# Side-chain edits in a minibinder against a HicB-like antitoxin

One alanine stood out in this site: it lay in a target strand and offered its backbone for hydrogen bonding to a strand of the binder. Tyrosines and acidic residues occupied the strands around it, and a helix completed the surface. The target was a HicB-like antitoxin domain-containing protein, and the binder was a 67-residue miniprotein. All structures and binding effects described here were predicted by computer, and none was measured in a laboratory.

Target sequence: MQTKLLDYRVIIEPENYSNGDKVYNAYCPTLGVADYGDTIEEALSSLKDGIELAVESLAKEKLEIPSDDISNQIVTQTQINFPIAFA

Starting binder: RKEEIARRVRRNRPSTRVDGVDYYIVGAMPLDDGTATVFLKPRPGSTAAVRHLIIPNAELERALAAR

Predicted structure:
Amino acid sequence: MQTKLLDYRVIIEPENYSNGDKVYNAYCPTLGVADYGDTIEEALSSLKDGIELAVESLAKEKLEIPSDDISNQIVTQTQINFPIAFA
Amino acid sequence: RKEEIARRVRRNRPSTRVDGVDYYIVGAMPLDDGTATVFLKPRPGSTAAVRHLIIPNAELERALAAR
């Protein structure tokens, strides 16, 4: 029996509620799957479960399973200063 | 779109009840025929297994908007 590695980009977004609660939202844009957790690790674990469910479901329906090719991509971020006096 | 669905799932945290079991909708994949595959995880503490359903896009939109 063989297995295949599928790579997926994940985005983590902290969310703060007015009552002081904080959660970490996690989502996979490629599969349209999202979950959350009280820590980054929990959010990733929960999202991974959802990713596996989505892949298994698509496979059972014999549908195309999209994946990311992260070996040829670098995803990063940048920051700028925006002068609010011009807004 | 899959990115918009993921954002709505994250924001609204939608749920549904199927065969007497409560599930969270963790995502959906639209198909070309007006339906979508919807991915369901049971509530924490449930003994139910994860599952998926194929439903019309109109039904998916209602489920994603419900609170």
């Amino acid at each position: 029996m063989q297995t295949k590695l599928l790579d997926y980009r994940v985005i983590i977004e902290p969310e703060n509620y007015s009552n002081g609660d904080k959660v970490y939202n996690a989502y996979c844009p490629t599969l349209g799957v999202a979950d959350y957790g009280d820590t980054i690790e929990e959010a990733l674990s929960s999202l991974k479960d959802g990713i596996e469910l989505a892949v298994e479901s698509l496979a059972k329906e014999k549908l195309e399973i999209p994946s990311d090719d992260i070996s040829n991509q670098i995803v990063t971020q940048t920051q700028i200063n925006f002068p609010i006096a011009f807004a | 779109r899959k990115e918009e669905i993921a954002r709505r799932v994250r924001r609204n945290r939608p749920s549904t009840r199927v065969d007497g079991v409560d599930y969270y909708i963790v995502g959906a994949m639209p198909l070309d025929d007006g339906t979508a595959t919807v991915f369901l995880k049971p509530r924490p503490g449930s003994t139910a297994a994860v599952r998926h359903l194929i439903i019309p896009n109109a039904e998916l939109e209602r489920a994603l908007a419900a609170r």

Each step edited the running best, initially the starting binder, and was compared with it.

## Step 1: V26F

Val26, in the binder's second strand, made the backbone hydrogen bond to target Ala34 and rested against target Val33. The prediction was that V26F weakened binding. The variant could not be placed reliably on the target, but a phenyl ring may have been too bulky where the two strands met.

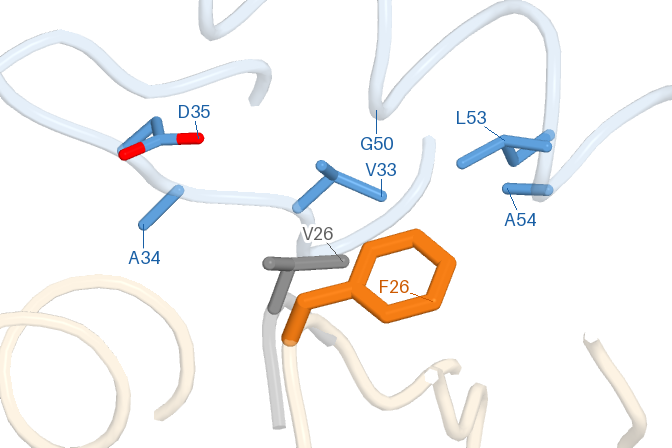
V26F near target Val33, Ala34 and Asp35, with the old side chain in gray, the new one in orange and target residues in blue. The close-ups each come from a single predicted structure, whose polar contacts are dashed; the discussion ignores those that don't recur across predictions.

## Step 2: L40Y

Leu40, in the binder's third strand, only grazed target Leu53. Introduced into the binder, L40Y gave a lower predicted affinity, and no dependable model of the complex emerged. So marginal a contact does not explain the loss; tyrosine perhaps disturbed the binder's own packing.

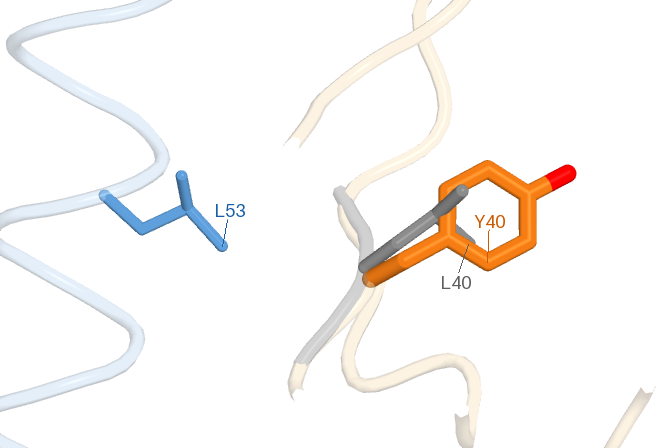
L40Y beside target Leu53.

## Step 3: R13M/R51L

The binder's loop residue Arg13 hydrogen-bonded to target Tyr17 and Asn25 and lay against Tyr36. Arg51, in the binder's fourth strand, brushed target Leu53. The R13M/R51L change sharply decreased predicted affinity and left the binding mode uncertain. Methionine cannot replace arginine's hydrogen bonds, and both edits removed positive charge from a binder facing an acidic site, but their effects could not be separated.

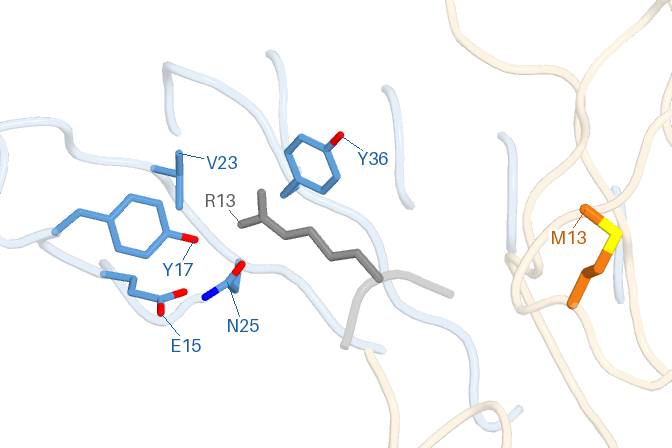
R13M laid onto the earlier design's pose, near target Tyr17, Asn25 and Tyr36.

## Step 4: K2F/R10W

Lys2, in the binder's first helix, skimmed target Pro29, Thr30 and Gly32. The binder's loop residue Arg10 formed a salt bridge with target Glu13 and leaned on Asn25 and Tyr27. K2F/R10W was expected to weaken binding greatly, and its position on the target was unresolved. Losing the charge pair is a plausible cause, although either new aromatic ring might also have fitted poorly.

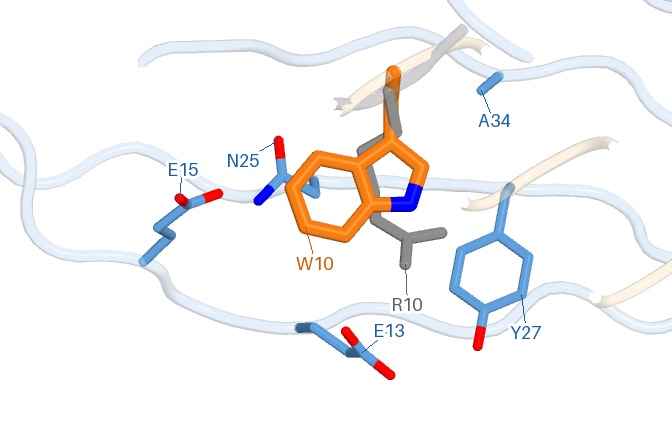
R10W near target Glu13, Asn25 and Tyr27.

## Step 5: L40I

This edit exchanged binder Leu40, at the fringe of target Leu53, for its isomer. L40I gave a severely compromised computed affinity, with no trustworthy bound structure. Isoleucine matches leucine in size but branches closer to the backbone. Since tyrosine also fared badly, the position probably depended on leucine's particular shape, perhaps to support the binder's sheet.

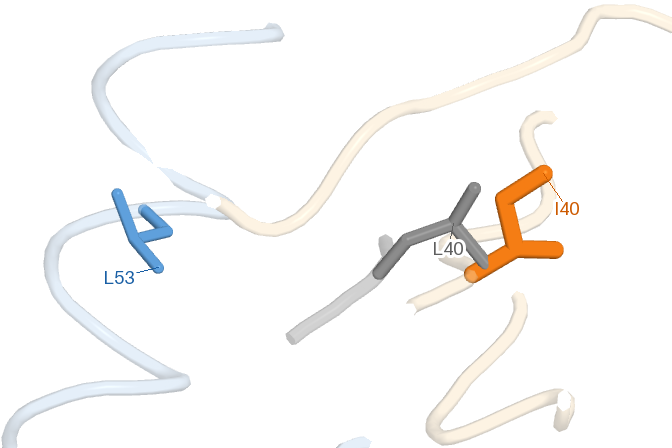
L40I beside target Leu53.

## Step 6: H52R

His52, in the binder's fourth strand, hydrogen-bonded to Ser57 and Glu61 of the target helix and nestled against them and Lys60. The H52R change greatly reduced modelled affinity, and the new contacts could not be established. Arginine might seem a natural partner for glutamate, but a long, flexible chain probably could not reproduce the compact ring's fit between serine and glutamate.

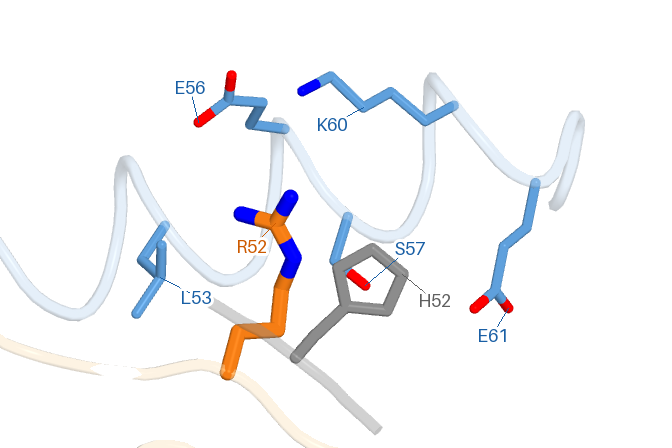
H52R near target Ser57, Lys60 and Glu61.

## Step 7: M29K/L40I

Met29, in the binder's second strand, lay against target Leu31, Leu58 and Pro66, while binder Leu40 scarcely reached target Leu53. The prediction was that M29K/L40I weakened binding substantially. No reliable complex was obtained. A charged lysine would seem ill suited to that hydrophobic patch, but L40I alone had already caused a large loss, so the step said little about M29K.

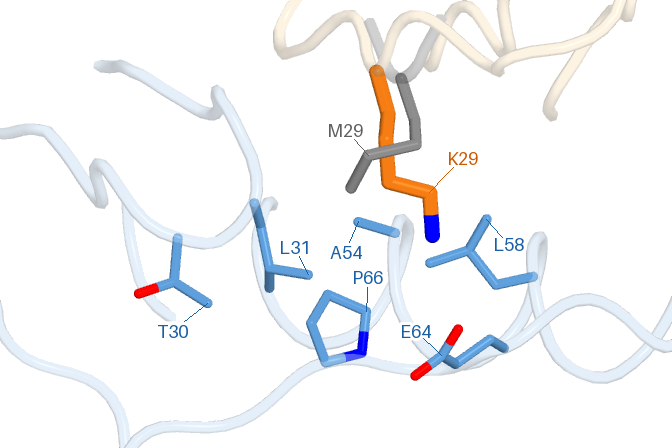
M29K superimposed on the earlier design's pose, near target Leu31, Leu58 and Pro66.

## Step 8: K2L

Binder Lys2, with its glancing approach to target Pro29, Thr30 and Gly32, became leucine. With K2L, predicted affinity was essentially conserved. Leucine settled against target Leu31, and elsewhere binder Tyr24 gained a hydrogen bond to target Asp35. These additions apparently brought no net benefit, and the starting binder remained the running best.

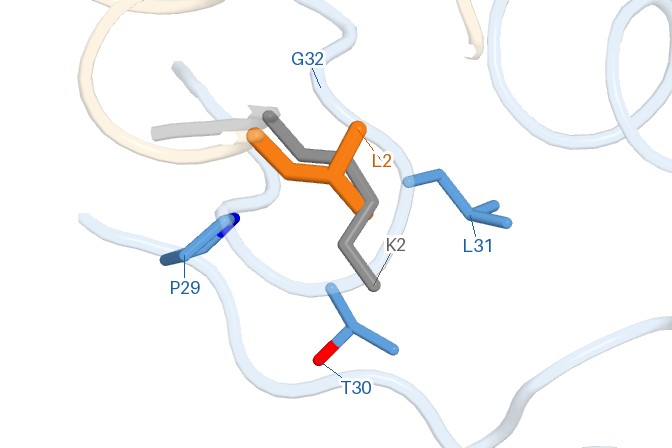
K2L near target Pro29, Thr30, Leu31 and Gly32.

## Step 9: Y24R

Tyr24, in the binder's second strand, had no consistent target contact in the running best. The Y24R change increased predicted affinity. Arg24 formed a salt bridge with target Asp35, while binder Val26 lost its packing against target Val33. Binder Lys41 already paired with that aspartate, and a second positive partner probably complemented its charge more fully. Y24R was carried forward.

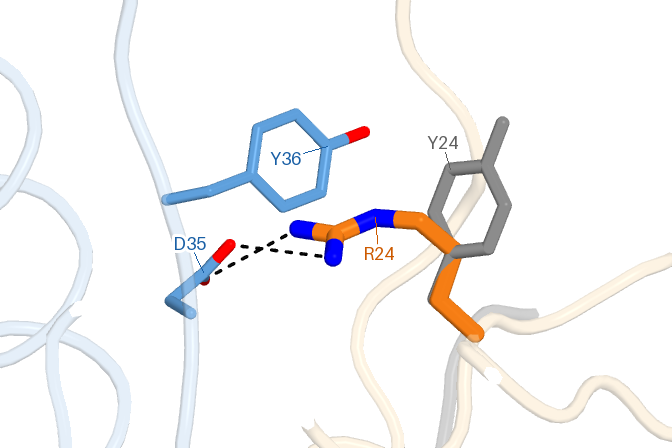
Y24R beside target Asp35 and Tyr36.

## Step 10: T37I

Thr37, in the binder's third strand, made only faint contact with target Ser57, Leu58 and Leu63. T37I was predicted to strengthen binding. Isoleucine sat against Ser57 and Leu58 on the target helix. It shares threonine's strand-friendly branching but is larger and nonpolar, so it likely filled space that threonine had left open. T37I joined Y24R in the running best.

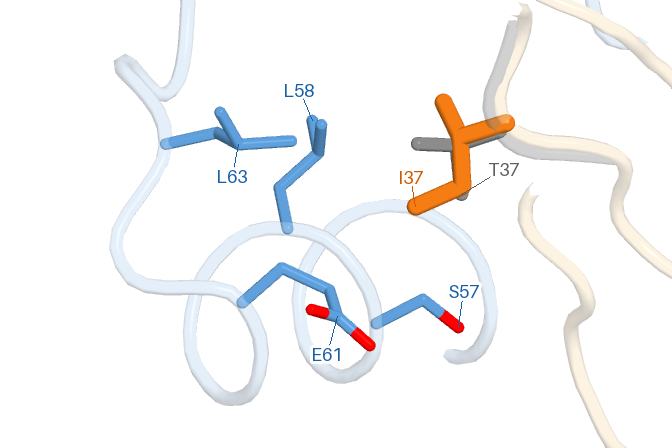
T37I near target Ser57, Leu58 and Leu63.

## Step 11: V26R

By now, binder Val26 held the target only through its backbone hydrogen bond to Ala34. Introducing V26R gave a reduced computed affinity. Arginine kept that bond and added a salt bridge to target Asp35 and a hydrogen bond to the backbone of target Ser46. Binder Lys41, however, lost those same interactions, so the newcomer seemed merely to displace a well-placed neighbor. Together with V26F, this suggested that large side chains caused crowding here, and valine stayed.

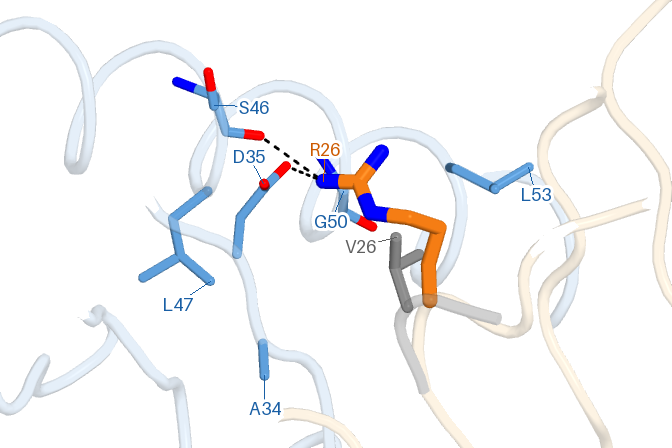
V26R near target Ala34, Asp35 and Ser46.

## Step 12: G27I

Gly27, in the binder's second strand, lightly touched target Gly32 and Val33. The G27I change lowered predicted affinity steeply, leaving no credible bound arrangement. Glycine has no side chain and lets backbones approach closely, so there was probably no room for isoleucine next to the strand pairing.

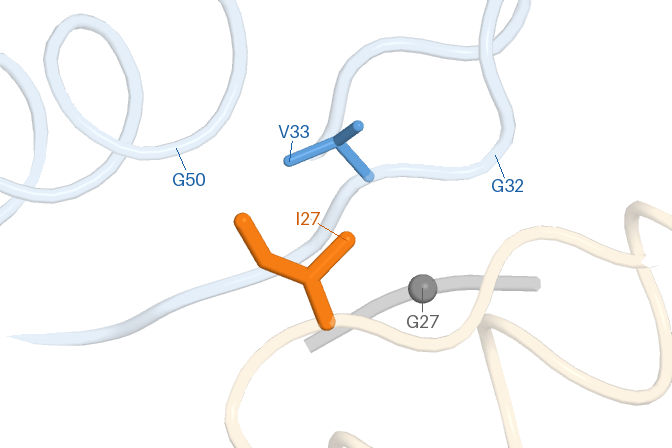
G27I near target Gly32, Val33 and Gly50.

## Step 13: V9I

In the running best, the binder's loop residue Val9 only just reached target Ala34. V9I was expected to leave binding about unchanged. Isoleucine brushed target Gly32 and Ala34 without settling against either, so its extra carbon probably buried little surface. The edit was not kept.

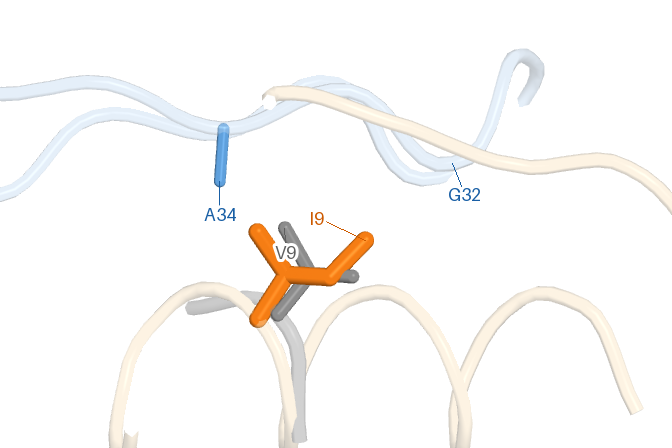
V9I beside target Gly32 and Ala34.

## Step 14: R51M

Binder Arg51, in marginal contact with target Leu53, became methionine. R51M gave much the same modelled affinity and was not carried forward. Methionine's contact with that leucine was equally slight. The charge here thus seemed dispensable, which suggested that the loss in step 3 arose from Met13, from leucine specifically at position 51, or from the combination.

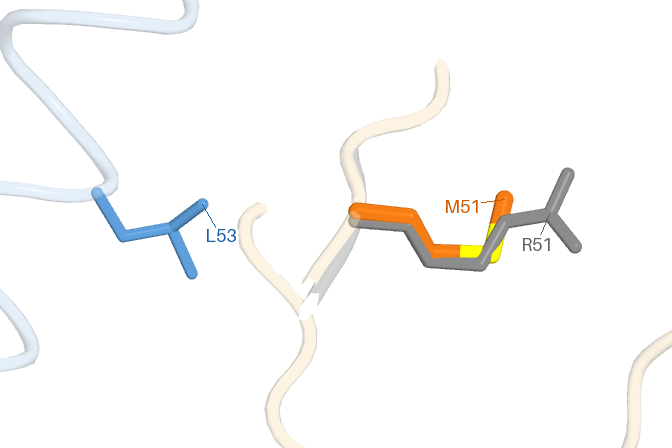
R51M beside target Leu53.

## Step 15: L31F/I37E

The binder's Leu31, in its second strand, rested on target Leu63, and binder Ile37 lay against target Ser57 and Leu58. The L31F/I37E change decreased predicted affinity by a wide margin, and the complex could not be modelled with confidence. Glutamate would have brought negative charge near the target's leucines and Glu61, a likely penalty, though the bulkier phenylalanine may also have contributed.

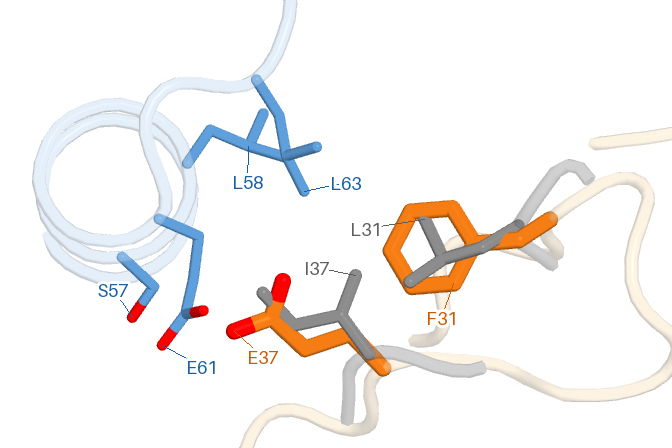
L31F/I37E near target Ser57, Leu58, Glu61 and Leu63.

## Step 16: R13G/I54H

In the running best, binder Arg13 formed a salt bridge with target Glu15, hydrogen-bonded to Tyr17 and Asn25, and lay against Tyr36. Ile54, in the binder's fourth strand, rested on target Glu61. The prediction was that R13G/I54H strengthened binding, and both edits were kept.

His54 retained the packing against target Glu61 and added a hydrogen bond to it. Gly13 had no lasting target contact, but binder Arg11 now met target Tyr17 and formed a salt bridge with Asp21, while binder Lys2 hydrogen-bonded to the backbone of target Thr30. Binder Arg10 lost its bridge to target Glu13, and binder Ile37 lost its packing on target Ser57 and Leu58. Histidine probably suited the glutamate better than isoleucine had, and glycine may have let the loop rearrange, but neither edit was tested alone.

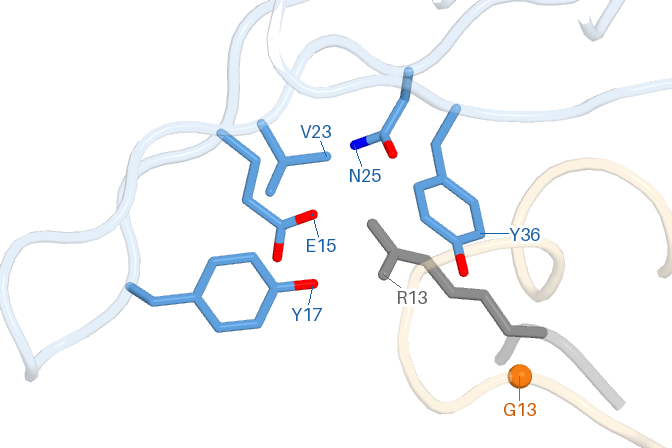
R13G near target Glu15, Tyr17, Asn25 and Tyr36.

## The overall best: R13G/Y24R/T37I/I54H

The design from step 16 was the best overall. It was predicted to bind far better than the start, and its interface was modelled with confidence.

Final binder: RKEEIARRVRRNGPSTRVDGVDYRIVGAMPLDDGTAIVFLKPRPGSTAAVRHLHIPNAELERALAAR

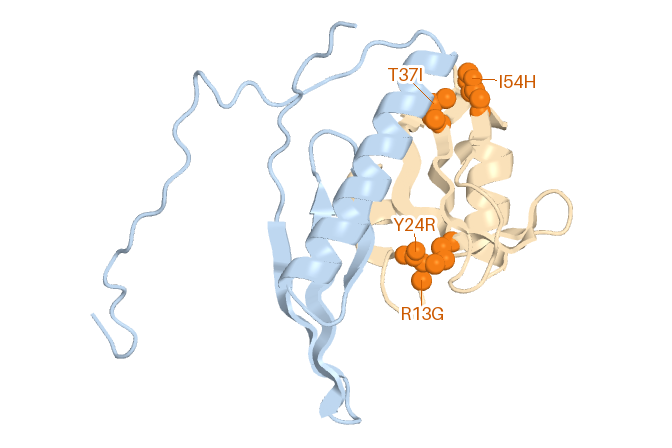
The whole final complex, with the target in pale blue, the binder in pale orange and the side chains that differ from the start as orange spheres.

## What this target wants from a binder

The predictions favored close strand pairing at target Ala34, with small residues, Val26 and Gly27, on the binder's side. Next to it, target Asp35 was best served by positive side chains at binder positions 24 and 41.

Along the target helix and nearby loops, the favored design matched nonpolar surfaces with nonpolar side chains. Binder Phe39 and Val50 covered target Leu53, binder Met29 met target Leu31 and Leu58, and binder Leu31 and Ile37 met target Leu63. The helix's polar Ser57 and Glu61 were paired with compact hydrogen-bonding rings, binder His52 and His54. Elsewhere, binder Arg7, Arg10 and Arg11 formed salt bridges with target Glu13, Glu15 and Asp21, respectively. Many of these positions were never edited alone, so their roles rest on the modelled contacts.

The predictions argued against bulk at binder positions 26 and 27, arginine at 52, and tyrosine or isoleucine in place of Leu40, even though that leucine hardly met the target. More tentatively, since the evidence came from paired edits, they disfavored charged side chains at positions 29 and 37 and tryptophan in place of Arg10.